User: The target is a bacterial globin domain-containing protein.

Target sequence: MNQQHIALVQQTFALAAPDAALIAERFYDQLFTLDPTLRALFPAEMSEQGEKLMTMLAFAVHGLNRPEQLLAPLRRLGERHCHYGVQPHHYVTVGDALLGTLAQHFGPAFTVEVRDAWHAAYTLLATTMQETTVVRTA

Starting minibinder: MTLKKRMEQPESFYDFAVRLLLFLTERAERAGYPLTAARARELLRRLEAGEVSENEAFREAWEIMEDLYHKIINGRPDNQ

Folding the sequences together gives this model.
């Protein structure tokens, strides 16, 4: 990620943050529309799950300037998701749901440049989460 | 250069850590987890006193956040 991408993500997140609960609701609506089988991985009550999502996203977004500080937290988060049965293709679906939700929220303001910045940020986070297993064996 | 100052004065990593720990303290209290709230409040005190770095506070705040939402979502008591 370059500095322009980081700034765009942080600026647009700050603009979206007052609507965090609505964004979380729309995110999970899009996620479960894209893959209804994912519903089984989540609790029946989604308000607290959505709050957790947006709080974690705030952490990640504010950590983009210090990505090394995100490594251990994201690796631990990825391990928990693997324990829950999250598969690599689910990260693709999550990314599509996130970008789709932001596109819905921002409308015309979700330009190609903003989309590309969020895609780069999500790719960094998702890749880091999937590096939870040391695949190199002696 | 007021506009330049606005563009060059994003929320600092320190200021984010303070705001986050205040949020986690209040959220834990509202959810009925006073021990978790006390943990967040003590971390904030240590950060403001210079007893921990902002990097350490950020990472510990993440752990507090994960623990809090695990309790909230799964209905666990505040005994740990």
């Amino acid at each position: 990620m370059n500095q322009q991408h980081i700034a765009l993500v942080q600026q647009t997140f700050a603009l979206a943050a007052p609507d965090a609960a609505l964004i979380a609701e729309r995110f999970y609506d899009q996620l479960f529309t894209l893959d209804p089988t994912l519903r089984a991985l989540f609790p029946a009550e989604m308000s607290e799950q959505g709050e957790k999502l947006m709080t974690m996203l705030a952490f990640a977004v504010h950590g983009l300037n210090r990505p090394e500080q995100l490594l251990a937290p994201l690796r631990r988060l990825g391990e928990r998701h693997c324990h829950y049965g999250v598969q690599p293709h689910h990260y693709v679906t999550v990314g599509d749901a996130l970008l789709g939700t932001l596109a819905q929220h921002f409308g015309p303001a979700f330009t190609v440049e903003v989309r590309d910045a969020w895609h780069a940020a999500y790719t960094l986070l998702a890749t880091t989460m999937q590096e939870t297993t040391v695949v190199r064996t002696a | 250069m007021t506009l330049k100052k606005r563009m060059e004065q994003p929320e600092s990593f320190y200021d984010f850590a303070v705001r986050l720990l205040l949020f986690l303290t209040e959220r834990a209290e509202r959810a009925g987890y006073p021990l978790t709230a006390a943990r967040a409040r003590e971390l904030l005190r240590r950060l403001e006193a210079g007893e921990v770095s902002e990097n350490e506070a950020f990472r510990e705040a993440w752990e507090i956040m994960e623990d809090l939402y695990h309790k909230i979502i799964n209905g666990r008591p505040d005994n740990q």

All structures and outcomes here are computed predictions, not measurements.

Is a binder with glutamine in place of both Trp62 and Glu66 an improvement or a regression?

Model: A large predicted regression. In the starting binder's fourth helix, Trp62 rests against the target's Phe59 and Pro73, and Glu66 forms a salt bridge with its Arg80. The glutamines remove both ring and charge, and no reliable binding arrangement emerges. Either loss could be responsible.

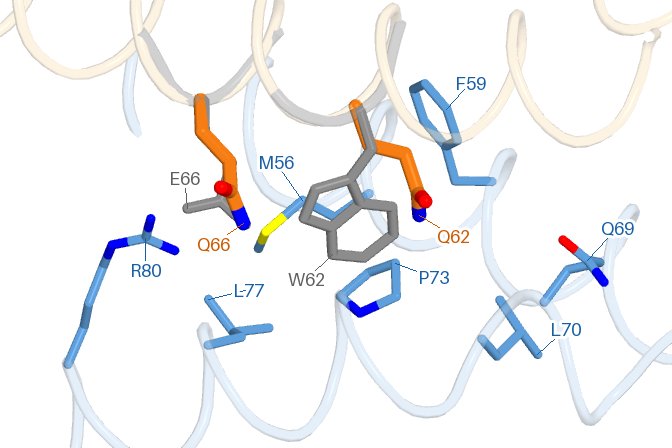
Glutamines in place of Trp62 and Glu66, overlaid on the earlier pose near target Phe59, Pro73 and Arg80, with old side chains gray, new ones orange and target residues blue. These views use one predicted model apiece and draw its polar contacts as dashes; the text goes by what most predictions agree on, which may be fewer bonds.

User: How do glutamine in place of Arg59 and phenylalanine in place of Trp62 change affinity?

Model: They raise predicted affinity, making this design the incumbent. Gln59 keeps arginine's hydrogen bond to target Gln69, adds one to that residue's backbone and touches target Pro73. Phe62 retains the target's Phe59 and Pro73 and reaches Met56, so an aromatic ring seems to suit this nonpolar patch. Neither change can take sole credit.

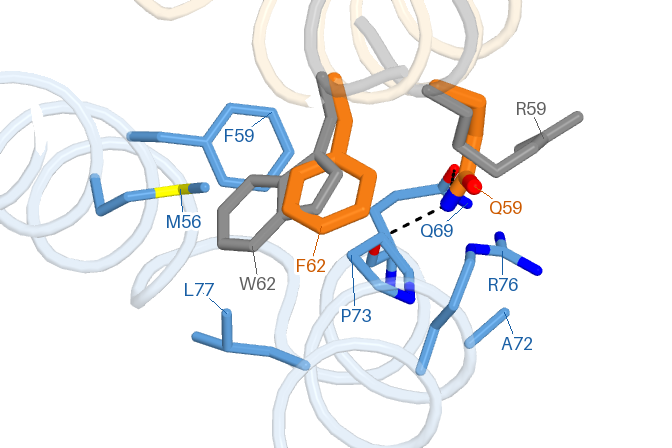
Glutamine in place of Arg59 and phenylalanine in place of Trp62, near target Met56, Phe59, Gln69 and Pro73.

User: Would alanine in place of Leu20 and tryptophan in place of Phe62 outcompete the incumbent?

Model: Yes, the prediction favors this design, and both changes carry forward. Leu20, in the second helix, only grazes target Phe59, whereas Ala20 settles against it, as does binder Ala61. Trp62 keeps phenylalanine's contacts and adds the target's Ala60, Leu70 and Leu74. The smaller residue at 20 may let the binder sit closer, helping tryptophan bury more surface.

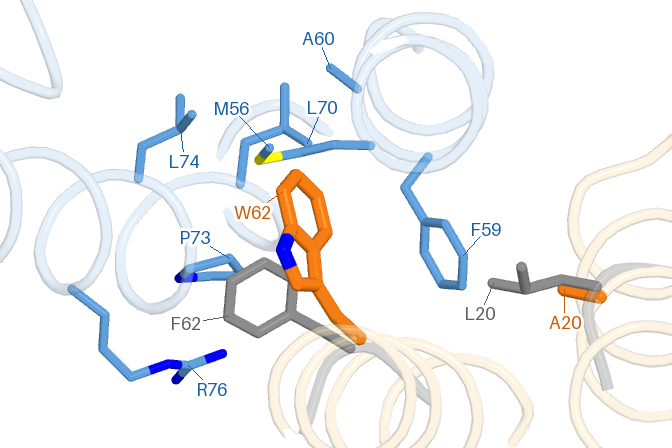
Alanine in place of Leu20 and tryptophan in place of Phe62, near target Phe59, Ala60, Leu70 and Leu74.

User: What is the expected outcome of glutamate in place of Lys5 and arginine in place of Glu11?

Model: Binding is expected to be unchanged, so the incumbent stays. Position 5, in the first helix, has no lasting target contact either way. Arg11 loses the loop glutamate's hydrogen bond to target His62, while binder Pro10 comes against that histidine. The bond appears dispensable.

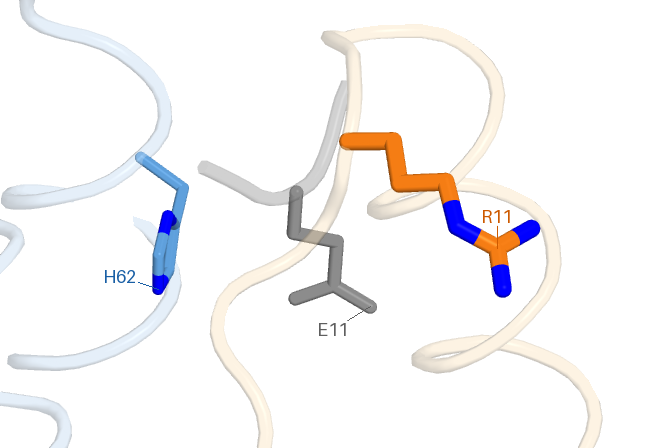
Arginine in place of Glu11, beside target His62.

User: Does aspartate in place of both Asn55 and Glu63 weaken or strengthen the binder's grip?

Model: Neither; the modelled grip is essentially unchanged. Asp55 turns a hydrogen bond with target Arg66 into a salt bridge. Asp63 bridges to target Arg76, which Glu63 merely leans on, but binder Glu66 loses its own bridge there. Gains and losses may cancel, and the incumbent remains.

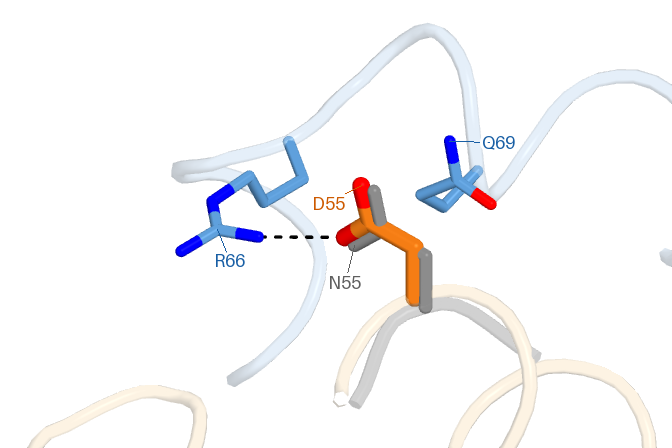
Aspartate in place of Asn55, near target Arg66 and Gln69.

User: Serine in place of Phe58 and lysine in place of Met65: good idea or bad idea?

Model: Bad idea; predicted binding drops sharply. Phe58 lies against the target's Phe59, Gly63, Gln69 and Leu70, and Met65 against its Met56 and Phe59. This design cannot be placed with confidence. A small polar group and a charge are probably poor substitutes on such an oily surface.

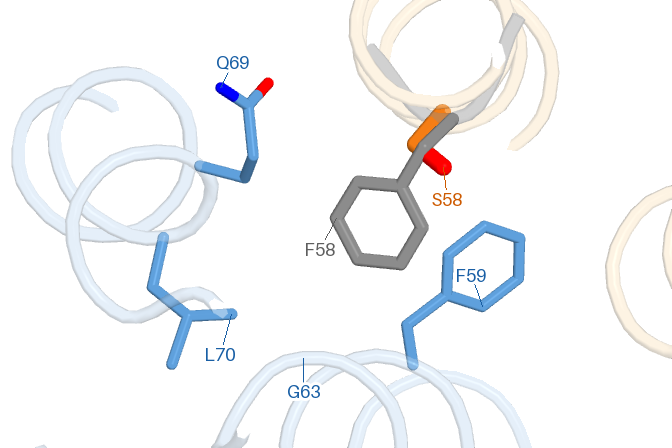
Serine in place of Phe58, overlaid on the earlier pose near target Phe59, Gly63, Gln69 and Leu70.

User: Is aspartate in place of Met7, with leucine in place of Phe23, an improvement or a regression?

Model: Neither; it is predicted to perform on par, and the incumbent holds. Met7 touches target Leu15, and Phe23 just brushes target Glu51 and Thr55. Neither replacement keeps a stable contact, suggesting that both positions are peripheral.

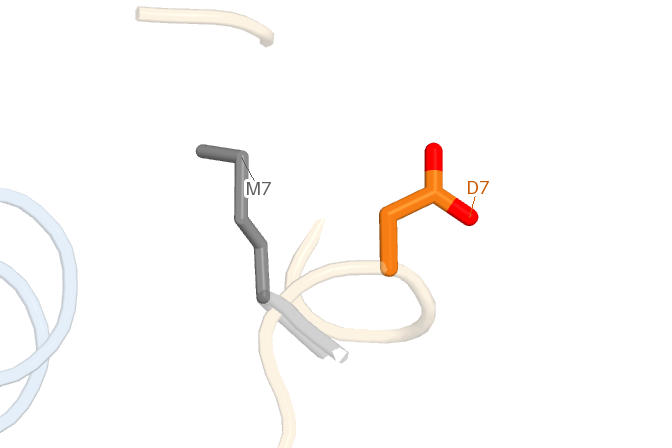
Aspartate in place of Met7, with no target residue near enough to draw.

User: How do arginine in place of Gln59 and alanine in place of Glu63 affect affinity?

Model: They leave computed affinity about the same and are not kept. Arg59 still hydrogen-bonds to target Gln69 but lacks glutamine's bond to the backbone. Ala63 gives up most of the contact with target Arg76. Neither lost interaction looks essential.

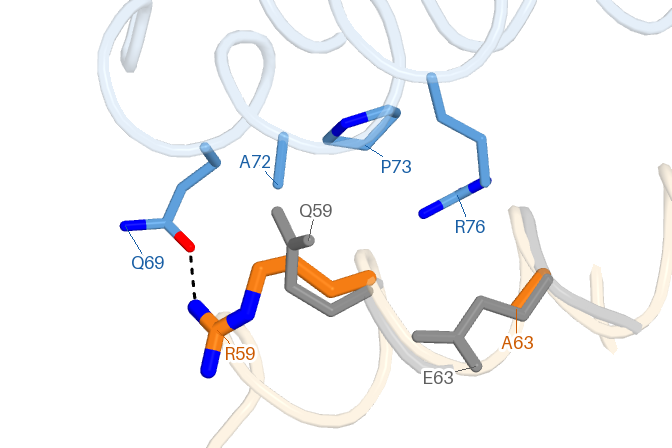
Arginine in place of Gln59 and alanine in place of Glu63, near target Gln69 and Arg76.

User: Would methionine in place of Glu63 and histidine in place of Tyr69 outcompete the incumbent?

Model: Plausibly not; the designs are predicted to be evenly matched. Met63 scarcely reaches target Arg76. His69 loses tyrosine's hydrogen bonds to the target's Glu51 and Thr55 but still lies against Lys52 and Thr55. A ring in that spot may matter more than those bonds.

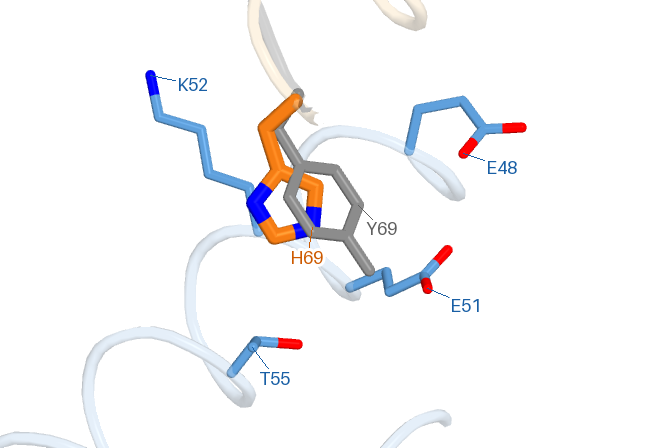
Histidine in place of Tyr69, near target Glu51, Lys52 and Thr55.

User: What is expected from isoleucine in place of Pro10 and arginine in place of Glu54?

Model: Diminished binding is expected. Glu54 forms a salt bridge with target Arg66, whereas Arg54 puts a like charge beside it. The binder's Phe13 also loses contact with that target arginine. Loop position 10 hardly engages the target in either form, so repulsion is the likelier cause, though it is not isolated.

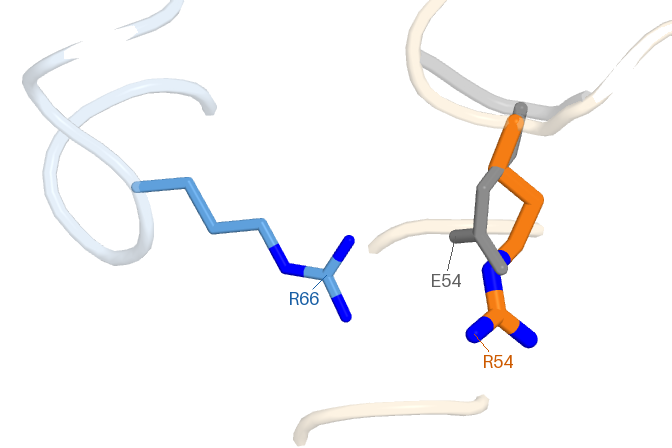
Arginine in place of Glu54, beside target Arg66.

User: Do glutamine in place of Leu3 and serine in place of Glu11 weaken or strengthen the grip?

Model: Neither, by prediction, so the incumbent stands. Position 3 makes no consistent contact before or after. Ser11 gives up the hydrogen bond to target His62 and only skims target Arg66, while binder Phe13 gains contact with the histidine, perhaps compensating.

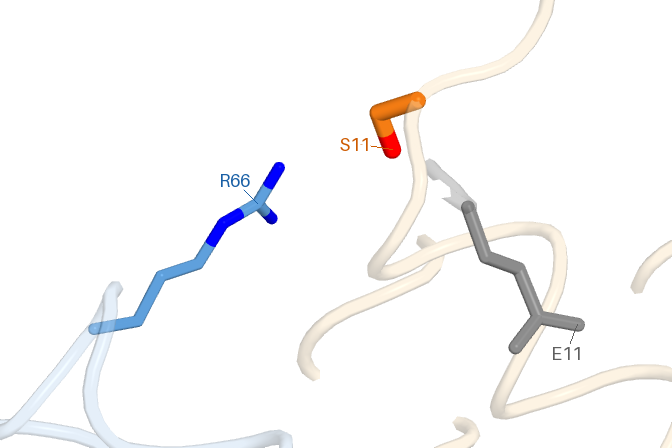
Serine in place of Glu11, near target Arg66.

User: Valine in place of Phe16 and leucine in place of Asn55: good or bad for binding?

Model: Bad; modelled binding drops. From the second helix, Phe16 spans the target's Ala58, Phe59 and His62, but the shorter valine reaches only His62. Leu55 still touches target Gln69, yet its side chain cannot hydrogen-bond to target Arg66. Both losses may contribute.

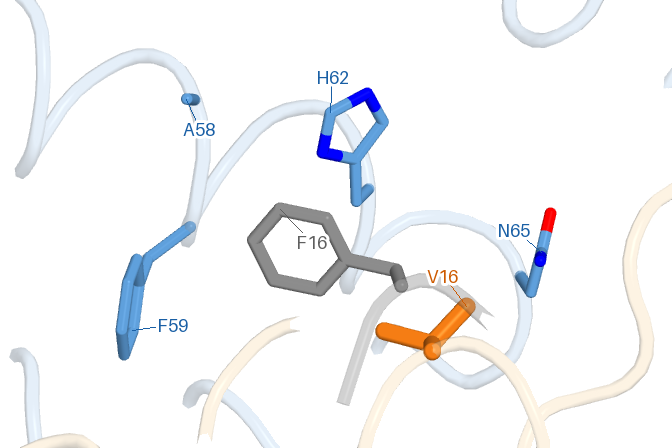
Valine in place of Phe16, near target Ala58, Phe59 and His62.

User: Is tyrosine in place of Phe13, with tryptophan in place of Glu66, an improvement or a regression?

Model: A predicted regression. Tyr13 keeps contact with target Arg66 and adds His62. Trp66 trades the incumbent's salt bridge to target Arg76 for contacts with the target's Lys52, Met56, Leu77 and Arg80. Meanwhile, binder Phe58 loses target Gln69, and binder Trp62 loses target Leu70. The added bulk may unseat existing packing.

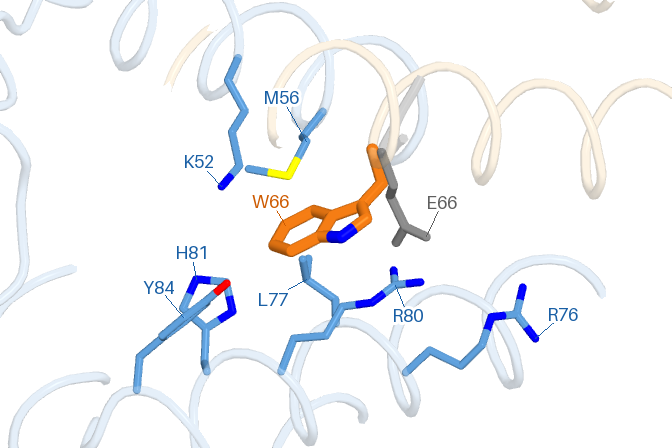
Tryptophan in place of Glu66, near target Lys52, Met56, Arg76, Leu77 and Arg80.

User: How do leucine in place of Phe16 and lysine in place of Tyr69 change affinity?

Model: They greatly lower predicted affinity, leaving no dependable pose. The binder loses one ring against target Phe59 and His62, and another against target Glu51, Lys52 and Thr55. The new lysine might also repel Lys52, but there are no trustworthy contacts to confirm that.

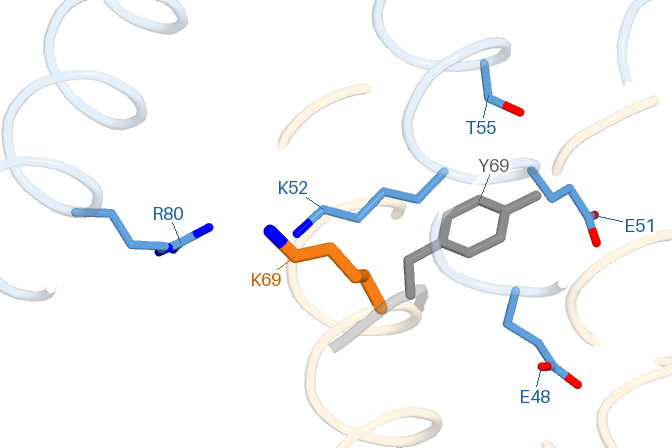
Lysine in place of Tyr69, overlaid on the earlier pose near target Glu51, Lys52 and Thr55.

User: Would tryptophan in place of Phe58 and tyrosine in place of Ala61 outcompete the incumbent?

Model: No, this design is predicted to lose by a wide margin. Phe58 and Ala61 both fit against target Phe59, and with both enlarged, the binder's placement becomes uncertain. Crowding is a plausible reason, since space that suits a methyl group may not admit a ring.

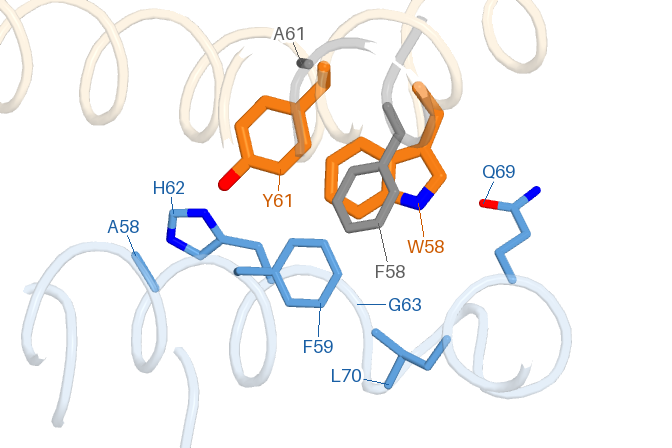
Tryptophan in place of Phe58 and tyrosine in place of Ala61, near target Phe59, Gly63 and Leu70.

User: What is the expected outcome of histidine in place of both Phe16 and Gln59?

Model: Much weaker binding is expected. His16 hydrogen-bonds to the target's Gln10 and His62 but abandons its Ala58 and Phe59. His59 preserves glutamine's bonds to target Gln69, so suspicion falls on position 16, where polar bonds seem a poor trade for nonpolar packing.

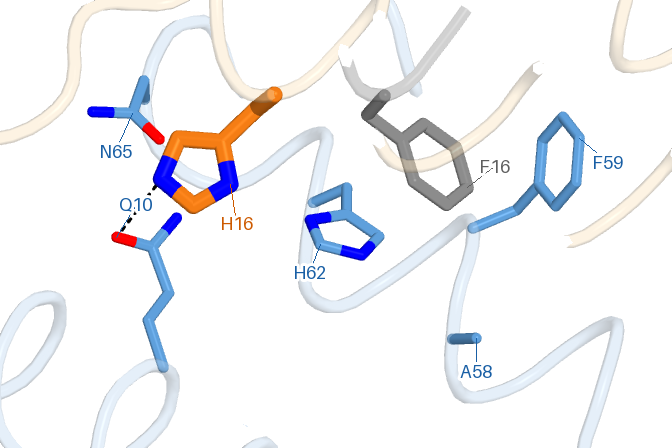
Histidine in place of Phe16, near target Gln10, Ala58, Phe59 and His62.

User: Do glutamine in place of Glu11 and glutamate in place of Arg27 weaken or strengthen the grip?

Model: They weaken the modelled grip severely, and the binder sits differently. Arg27, in the second helix, pairs with target Glu51; Glu27 instead grazes the target's Ala14, Ala17 and Pro18. Gln11 loses the bond to target His62, but other designs tolerate that, which points toward the charge reversal at 27.

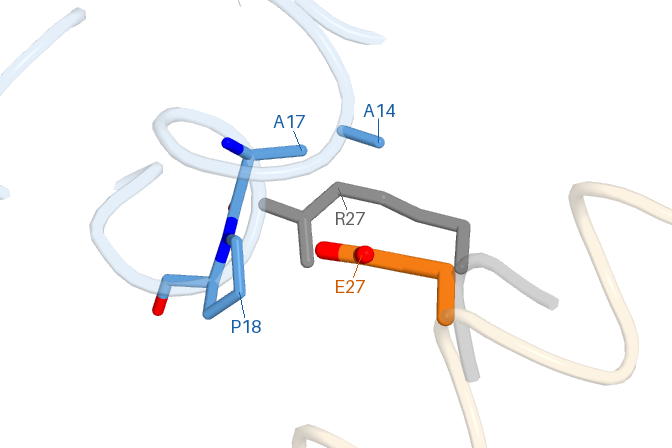
Glutamate in place of Arg27, with the old binder overlaid on the new pose near target Ala14, Ala17 and Pro18.

User: Tryptophan in place of Glu54 and tyrosine in place of Trp62: good idea or bad idea?

Model: Bad idea; computed binding falls steeply, with no convincing complex. Trp54 cannot form the salt bridge to target Arg66, and Tyr62 would bring a hydroxyl to the nonpolar patch around target Met56, Phe59 and Leu74. Their effects cannot be separated.

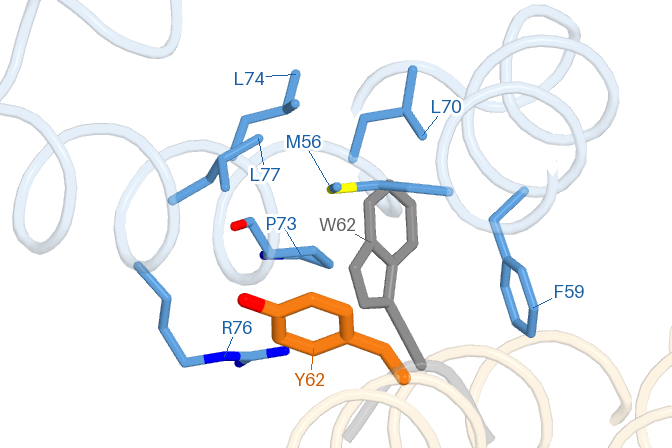
Tyrosine in place of Trp62, overlaid on the earlier pose near target Met56, Phe59, Pro73 and Leu74.

User: Is phenylalanine in place of Ala61, with threonine in place of Tyr69, an improvement or a regression?

Model: A large predicted regression, without a reliable structure to inspect. Phe61 may crowd target Phe59 where alanine fits, and Thr69 may be too short to cover target Lys52 and Thr55 as tyrosine and histidine do.

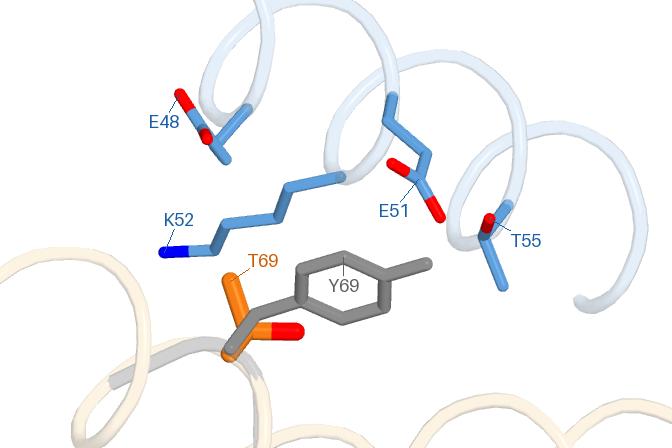
Threonine in place of Tyr69, overlaid on the earlier pose near target Glu51, Lys52 and Thr55.

User: Which design is best overall, and what does this target want from a binder?

Model: The best has alanine in place of Leu20 and glutamine in place of Arg59, with Trp62 as at the start. Its interface is confidently modelled, and its predicted binding is far better than the starting design's.

Its sequence: MTLKKRMEQPESFYDFAVRALLFLTERAERAGYPLTAARARELLRRLEAGEVSENEAFQEAWEIMEDLYHKIINGRPDNQ

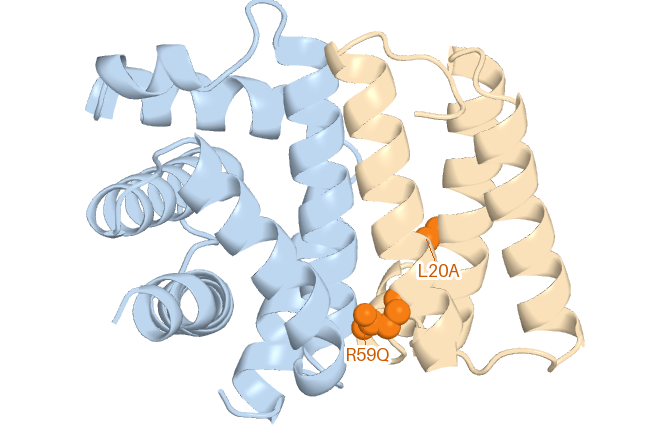
The whole complex, with the target pale blue, the binder pale orange, and binder Ala20 and Gln59 as orange spheres.

The predictions favor a nonpolar cluster around target Phe59, built from the binder's Phe16, Phe58, Trp62 and Met65, with small alanines at 20 and 61. Around it, they favor complementary charges: binder Arg27 against target Glu51, binder Glu54 against target Arg66 and, less certainly, binder Glu66 near target Arg76. Binder position 69 appears to need a ring, either tyrosine or histidine, while positions 3, 5, 7, 11, 23 and 63 look tolerant.

Because the changes come in pairs, these assignments are inferences. The predictions argue against shrinking the ring at 16, making the central cluster polar, adding bulk at 61 or 66, and reversing the charge at 27 or 54.